Single changes in a nanobody against Yarrowia profilin

The target was profilin from an unclassified Yarrowia: MSEIAKALDAMLQDSGELSGAIAMRPDYLCIGARGCAVPKDASHFAEAEKLFDADGCVSIDFKDYLVTLQKGQGVIIGVYRPK

The starting binder was a 126-residue nanobody (VHH): QVQLVESGGGLVQAGDSLRLSCAASGRTSSTKTMAWFRQAPGKEREFVAAIELKVGTTYYADSVRGRFTISKDNAKNTVNLRMNSLKSEDTAIYYCAAKNAVILEPSTISDGGAYWGQGTQVTVSS

Predicted complex (target, then binder):
Amino acid sequence: MSEIAKALDAMLQDSGELSGAIAMRPDYLCIGARGCAVPKDASHFAEAEKLFDADGCVSIDFKDYLVTLQKGQGVIIGVYRPK
Amino acid sequence: QVQLVESGGGLVQAGDSLRLSCAASGRTSSTKTMAWFRQAPGKEREFVAAIELKVGTTYYADSVRGRFTISKDNAKNTVNLRMNSLKSEDTAIYYCAAKNAVILEPSTISDGGAYWGQGTQVTVSS
Repeated sequence: MSEIAKALDAMLQDSGELSGAIAMRPDYLCIGARGCAVPKDASHFAEAEKLFDADGCVSIDFKDYLVTLQKGQGVIIGVYRPK
Repeated sequence: QVQLVESGGGLVQAGDSLRLSCAASGRTSSTKTMAWFRQAPGKEREFVAAIELKVGTTYYADSVRGRFTISKDNAKNTVNLRMNSLKSEDTAIYYCAAKNAVILEPSTISDGGAYWGQGTQVTVSS
């Protein structure tokens, strides 16, 4: 939790382009959310599981944002950019 | 970097069928979603149908469900709209749209970031 929270905070601080960030387990349980991201968003992203590309990435048109999900080791990270 | 060209519009009678086609060209490898919208005189542009191109999930507005069918052609970034049992209420300019992102619900397609065609007129006389 502390490592995830630090990573999300750093991503938002390092980029003025991101409006939010979310971290999820591979089963799409939210383990952290920052900025415009809310934990409830994770349940919607589960529907994109079959749509990841070969690099473990998918871009989703979601609410007012373009959300890019990236699979990592044991975690899925989503970043929110304004449309 | 994606160009969309609609075709197949025309004048038909109520009860007729019509098939619209949307051909995408340019940098189409990133296109994930294609859709049809329509705009009748005096009305806002409204969603008609969409298809997610990787797995083929389709979406329809309630007003056309059961009468219209969206499908992708053998060419990956070309979609068709088969319109059966046409009504005068279907009279509109039909626009093709494409997005480089997947959708989870069709209401987000027109919020920005879509490529749009020039439209094709469909007129249904009674």

The site combined a target helix bearing His44 and Leu51, a strand running from Val58 to Phe62, and nearby loop residues including Phe52 and Lys83. The binder's CDR3 lay along the strand, while its CDR2 rested on target Leu51. Numbering is sequential along each chain and follows no antibody scheme. All structures and binding outcomes here came from prediction, and none was measured. Each variant was made from the best design so far, called the parent.

The binder with I103Y was a weaker predicted hit than the parent. Ile103, in CDR3, had only grazed target Asp61, and the tyrosine variant could not be placed reliably on the target. The larger ring may have been hard to accommodate, but so faint an original contact explained little.

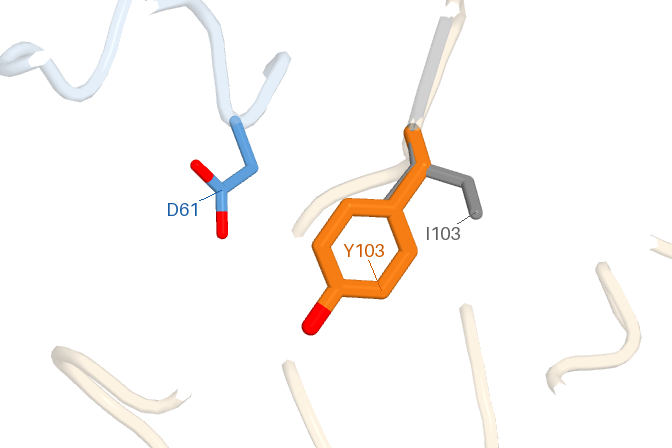
I103Y beside target Asp61, with the old side chain in gray, the new one in orange and the target in blue. Here and below, any dashes link polar atoms that lie close in one sampled model; some don't hold up in repeat predictions, and the text doesn't count them.

With L104F, predicted affinity fell far below the parent's. Leu104 in CDR3 had nestled among target His44, Phe45, Ile60 and Phe62, between helix and strand. Phenylalanine kept the hydrophobic character, yet no dependable binding mode emerged, suggesting that a broad, rigid ring did not fit this space.

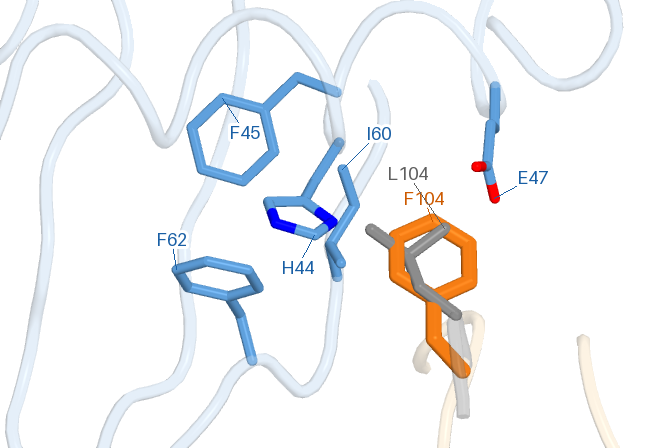
L104F with target His44, Phe45, Glu47, Ile60 and Phe62.

Next came N100W, which lowered the computed affinity relative to the parent. Asn100 in CDR3 had made no consistent contact with the target, and the variant's placement was uncertain. No lost contact accounted for the result, though a bulky tryptophan could have disturbed the shape of the loop.

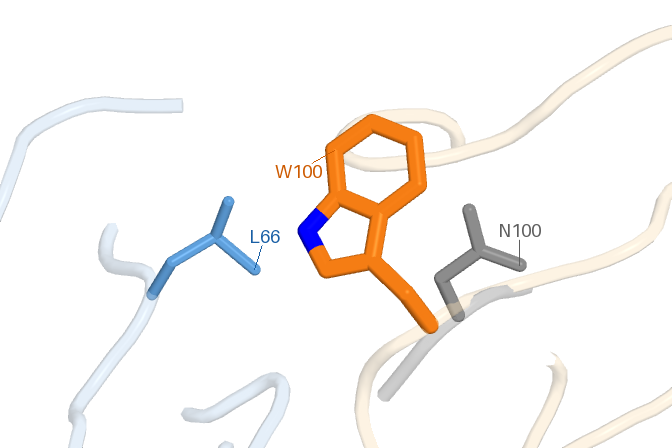
N100W with target Leu66.

The binder bearing E52L was predicted to stick to the target better than the parent. In CDR2, both the old glutamate and the new leucine lay against target Leu51. Leucine probably suited that hydrophobic neighbour because it avoided the cost of drawing a charged group partly out of water. Elsewhere, binder Leu104 traded target His44 for Ala48, and binder Glu105 gained a hydrogen bond to that histidine. Binder Lys54 lost its contact with target Leu51, and binder Thr108 its backbone hydrogen bond to target Lys83. This variant became the parent.

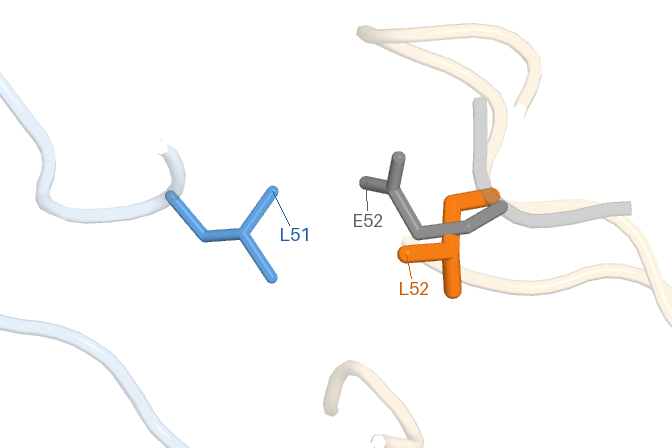
E52L with target Leu51.

With A101S, affinity for the target was expected to increase. Ala101 in CDR3 had sat against target Ser59, Ile60 and Asp61. Serine kept the first two contacts and formed a hydrogen bond to the aspartate, while binder Thr108 gained one to the backbone of the same residue. A small hydroxyl beside a carboxylate plausibly added a polar partner without crowding the strand. That seemed to outweigh the loss of packing between binder Leu104 and target Phe45, and of hydrogen bonds from binder Glu105 and Ser110 to target His44 and Lys83, respectively. The parent now carried E52L+A101S.

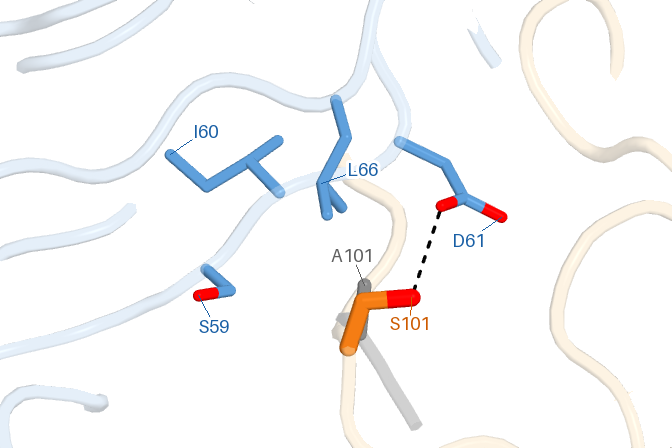
A101S with target Ser59, Ile60, Asp61 and Leu66.

According to the prediction, the L52G variant bound far worse than the parent. Binder Leu52 had covered target Leu51, whereas glycine held no lasting contact with the target. Removing the side chain probably left that hydrophobic patch less buried, and it may also have loosened CDR2.

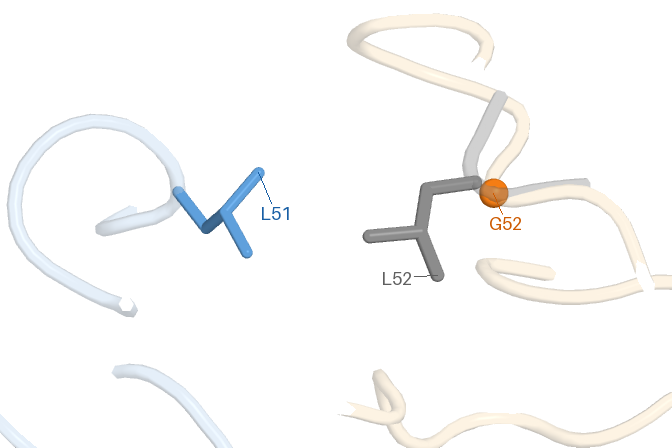
L52G with target Leu51.

The binder with K99E came out as a much weaker predicted hit than the parent. Lys99 in CDR3 had formed a salt bridge with target Asp61, and with glutamate there the complex had no trustworthy arrangement. The likely reason was that reversing the charge turned an attraction into a repulsion.

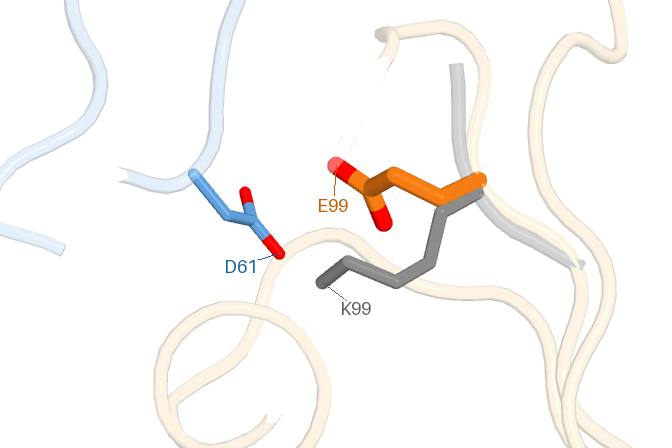
K99E with target Asp61, the variant overlaid on the parent's pose.

For L52N, modelled affinity was sharply diminished versus the parent. Asparagine is close to leucine in size but polar, and it only brushed target Leu51. At target Asp61, packing by binder Ile103 gave way to packing by binder Lys99. Taken with the glutamate and glycine results, this suggested that binder position 52 needed both reach and a nonpolar surface.

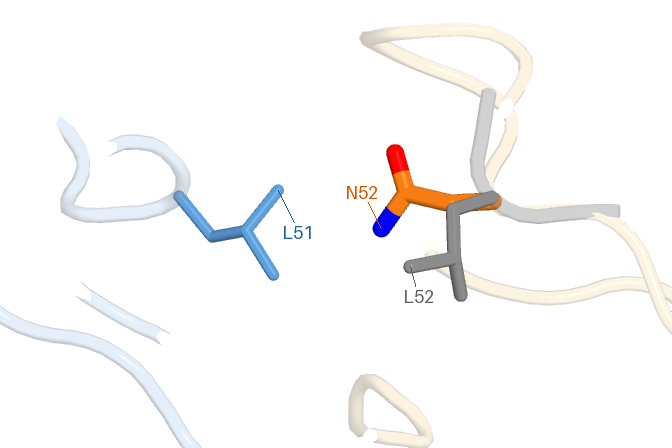
L52N with target Leu51.

Then came I103F, for which the predicted affinity was lower than the parent's. In this parent, binder Ile103 rested against target Asp61, but phenylalanine made only glancing contact there. Both aromatic replacements had now lost to isoleucine, so the ring seemed a likelier problem than the hydroxyl of the earlier tyrosine.

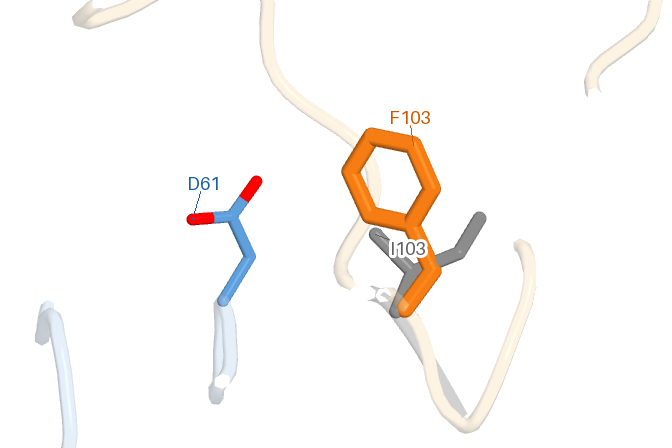
I103F with target Asp61.

The binder bearing L104K was modelled as sticking far less well than the parent. Binder Leu104 by now lay against target Glu47, Ala48 and Ile60, and the lysine variant found no well-defined position. Although the target glutamate offered an opposite charge, it probably could not repay the cost of putting lysine into a largely nonpolar recess.

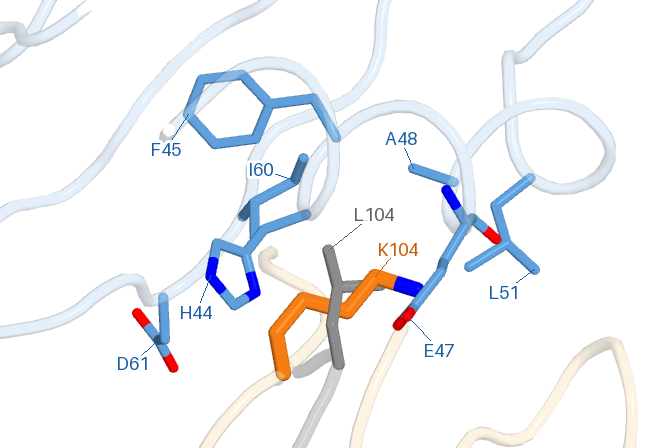
L104K among target residues including Glu47, Ala48, Leu51 and Ile60.

With T108R, affinity was expected to decrease from the parent's level. Thr108 in CDR3 had touched target Phe62, hydrogen bonded to the backbone of target Asp61, and used its own backbone to bond to target Lys83. Arginine exchanged all of these for packing against target Lys63. The long side chain apparently could not reproduce threonine's close-range contacts, and its positive charge may have been unwelcome beside a lysine.

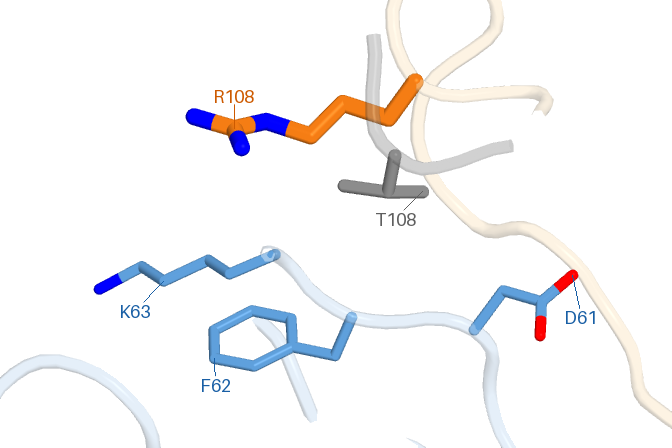
T108R with target Asp61, Phe62 and Lys63.

The prediction had the V102T variant binding far worse than the parent. Val102 in CDR3 had fitted against target Leu51, Val58 and Ile60, while its backbone hydrogen bonded to the backbones of target Ser59 and Asp61. The threonine variant could not be positioned with confidence. Threonine has nearly the shape of valine, so the result pointed to the cost of burying a hydroxyl among hydrophobic side chains.

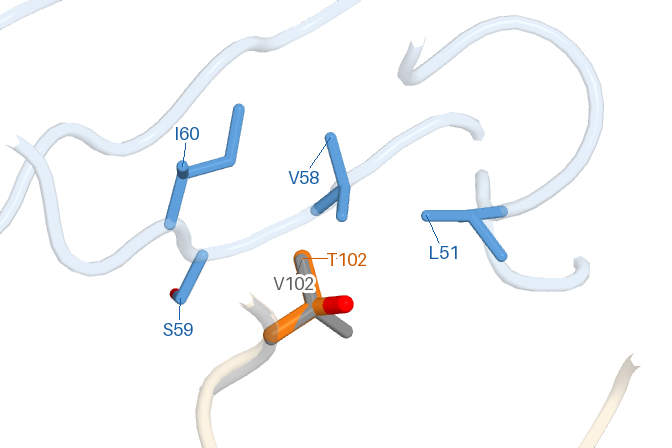
V102T with target Leu51, Val58, Ser59 and Ile60.

The binder with V55L was a weaker hit than the parent in the prediction. Val55 in CDR2 had contacted target Leu51, and leucine kept that contact while also reaching target Lys50. The contacts did not explain the decline, and touching more of the target brought no benefit here.

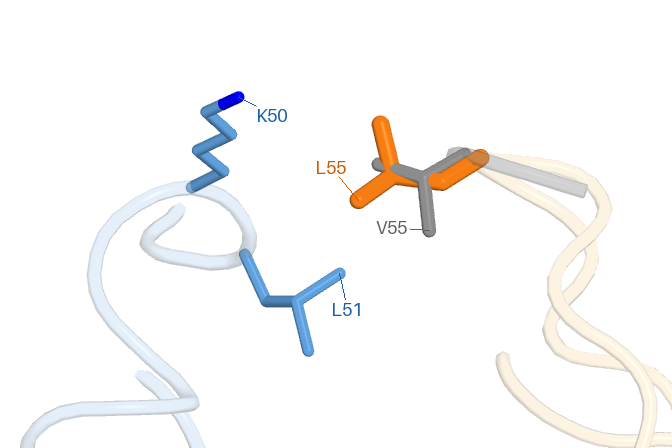
V55L with target Lys50 and Leu51.

For V102H, computed affinity was greatly diminished versus the parent. Histidine preserved the backbone pairing with the target strand and the contacts with target Leu51 and Val58. It added a hydrogen bond to the backbone of target Ser59, and binder Leu104 regained target Phe45. However, valine's contact with target Ile60 was gone. As with threonine, a more polar side chain seemed a poor match for this hydrophobic cluster, even with an extra hydrogen bond.

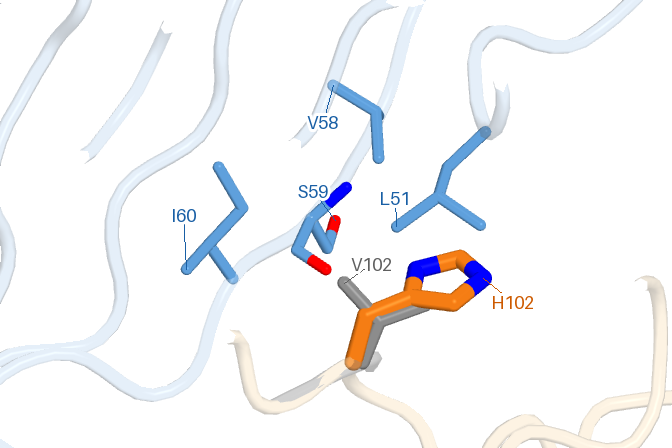
V102H with target Leu51, Val58, Ser59 and Ile60.

Next came D111E, which raised the predicted affinity relative to the parent. Neither the parent's aspartate nor the new glutamate at this CDR3 position kept up a contact with the target, so the interface offered no direct explanation. The longer side chain might have placed the same charge more comfortably or influenced the loop, but that was only a guess. The change was kept, making the parent E52L+A101S+D111E.

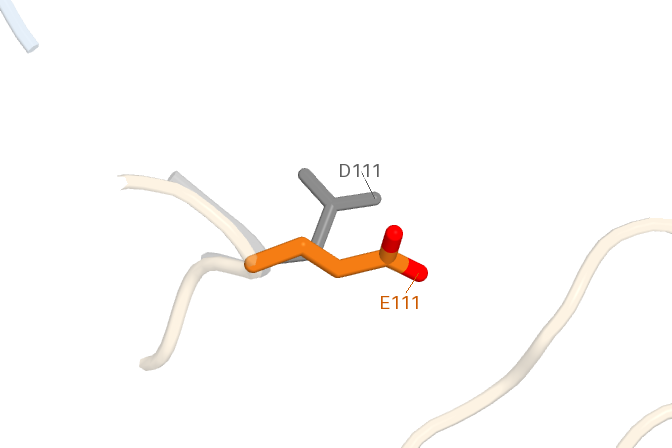
D111E, with no target residue near enough to be drawn.

The binder bearing L104V was predicted to hold the target much less well than the parent. Valine retained leucine's contacts with target Glu47, Ala48 and Ile60 and added target His44. Binder Lys99 also gained packing against target Asp61, and binder Ser110 a hydrogen bond to target Lys83. These gains did not account for the drop. Perhaps the shorter valine touched the same walls while filling the space poorly. Together with phenylalanine and lysine, it suggested a need for leucine's particular shape as well as its hydrophobicity.

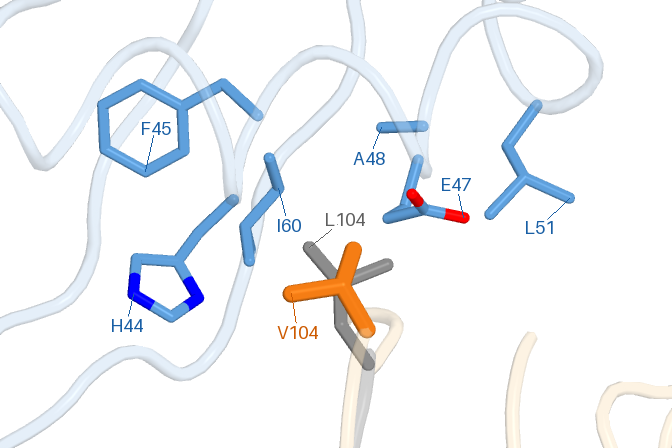
L104V with target His44, Phe45, Glu47, Ala48, Leu51 and Ile60.

With K54W, affinity was expected to decrease steeply from the parent's. Lys54 in CDR2 had hydrogen bonded to the backbone of target Phe52, and the tryptophan variant yielded no reliable complex. A flexible lysine can reach a backbone carbonyl easily, whereas the rigid indole may have lost that bond or crowded the target loop.

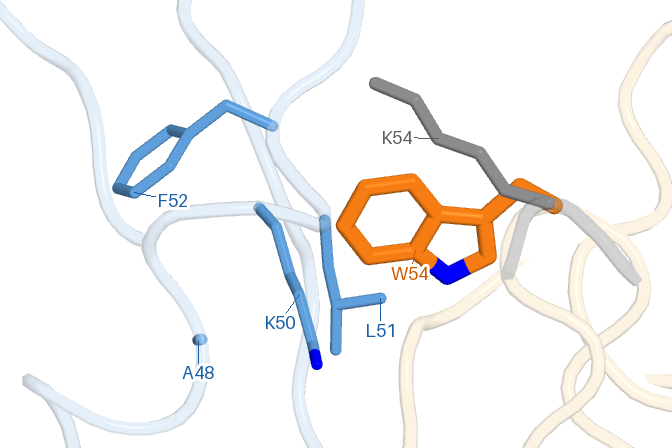
K54W with target Ala48, Lys50, Leu51 and Phe52, the variant overlaid on the parent's pose.

The best design overall was E52L+A101S+D111E. It was predicted to bind far better than the starting nanobody, and its interface was modelled with confidence.

Its sequence was: QVQLVESGGGLVQAGDSLRLSCAASGRTSSTKTMAWFRQAPGKEREFVAAILLKVGTTYYADSVRGRFTISKDNAKNTVNLRMNSLKSEDTAIYYCAAKNSVILEPSTISEGGAYWGQGTQVTVSS

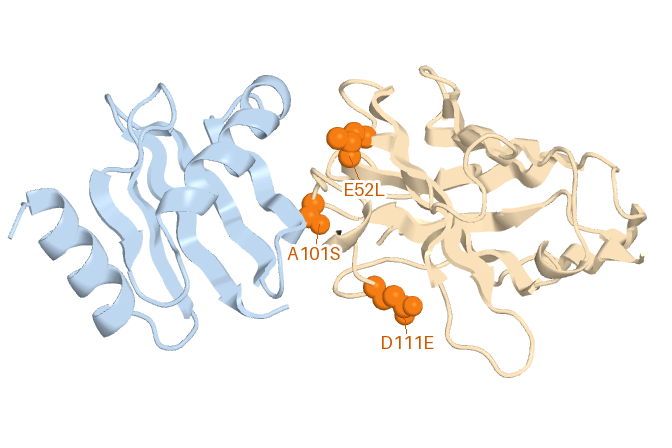
The whole final complex, with the target in pale blue, the binder in pale orange and the side chains that differ from the start as orange spheres.

Against this profilin, the predictions favored closely fitted aliphatic side chains at the centre of the interface. Binder Val102 met target Leu51, Val58 and Ile60 while pairing its backbone with the strand, binder Leu104 sat between helix and strand, and binder Leu52 and Val55 covered target Leu51. Around that core they favored polar partners for target Asp61: a positive charge from binder Lys99, a small hydroxyl from binder Ser101, and a bond to its backbone from binder Thr108. They also preferred the binder's Lys54 for reaching the target loop, its Ile103 over aromatics and, for unclear reasons, its Glu111 over aspartate.

The binder changes they argued against were aromatic bulk at 54, 100, 103 or 104, polar or charged side chains at 52, 102 or 104, a negative charge at 99, arginine at 108 and glycine at 52. Even swaps between valine and leucine at 55 and 104 cost predicted affinity, so matching side-chain shape to the site appeared to matter more than adding contacts.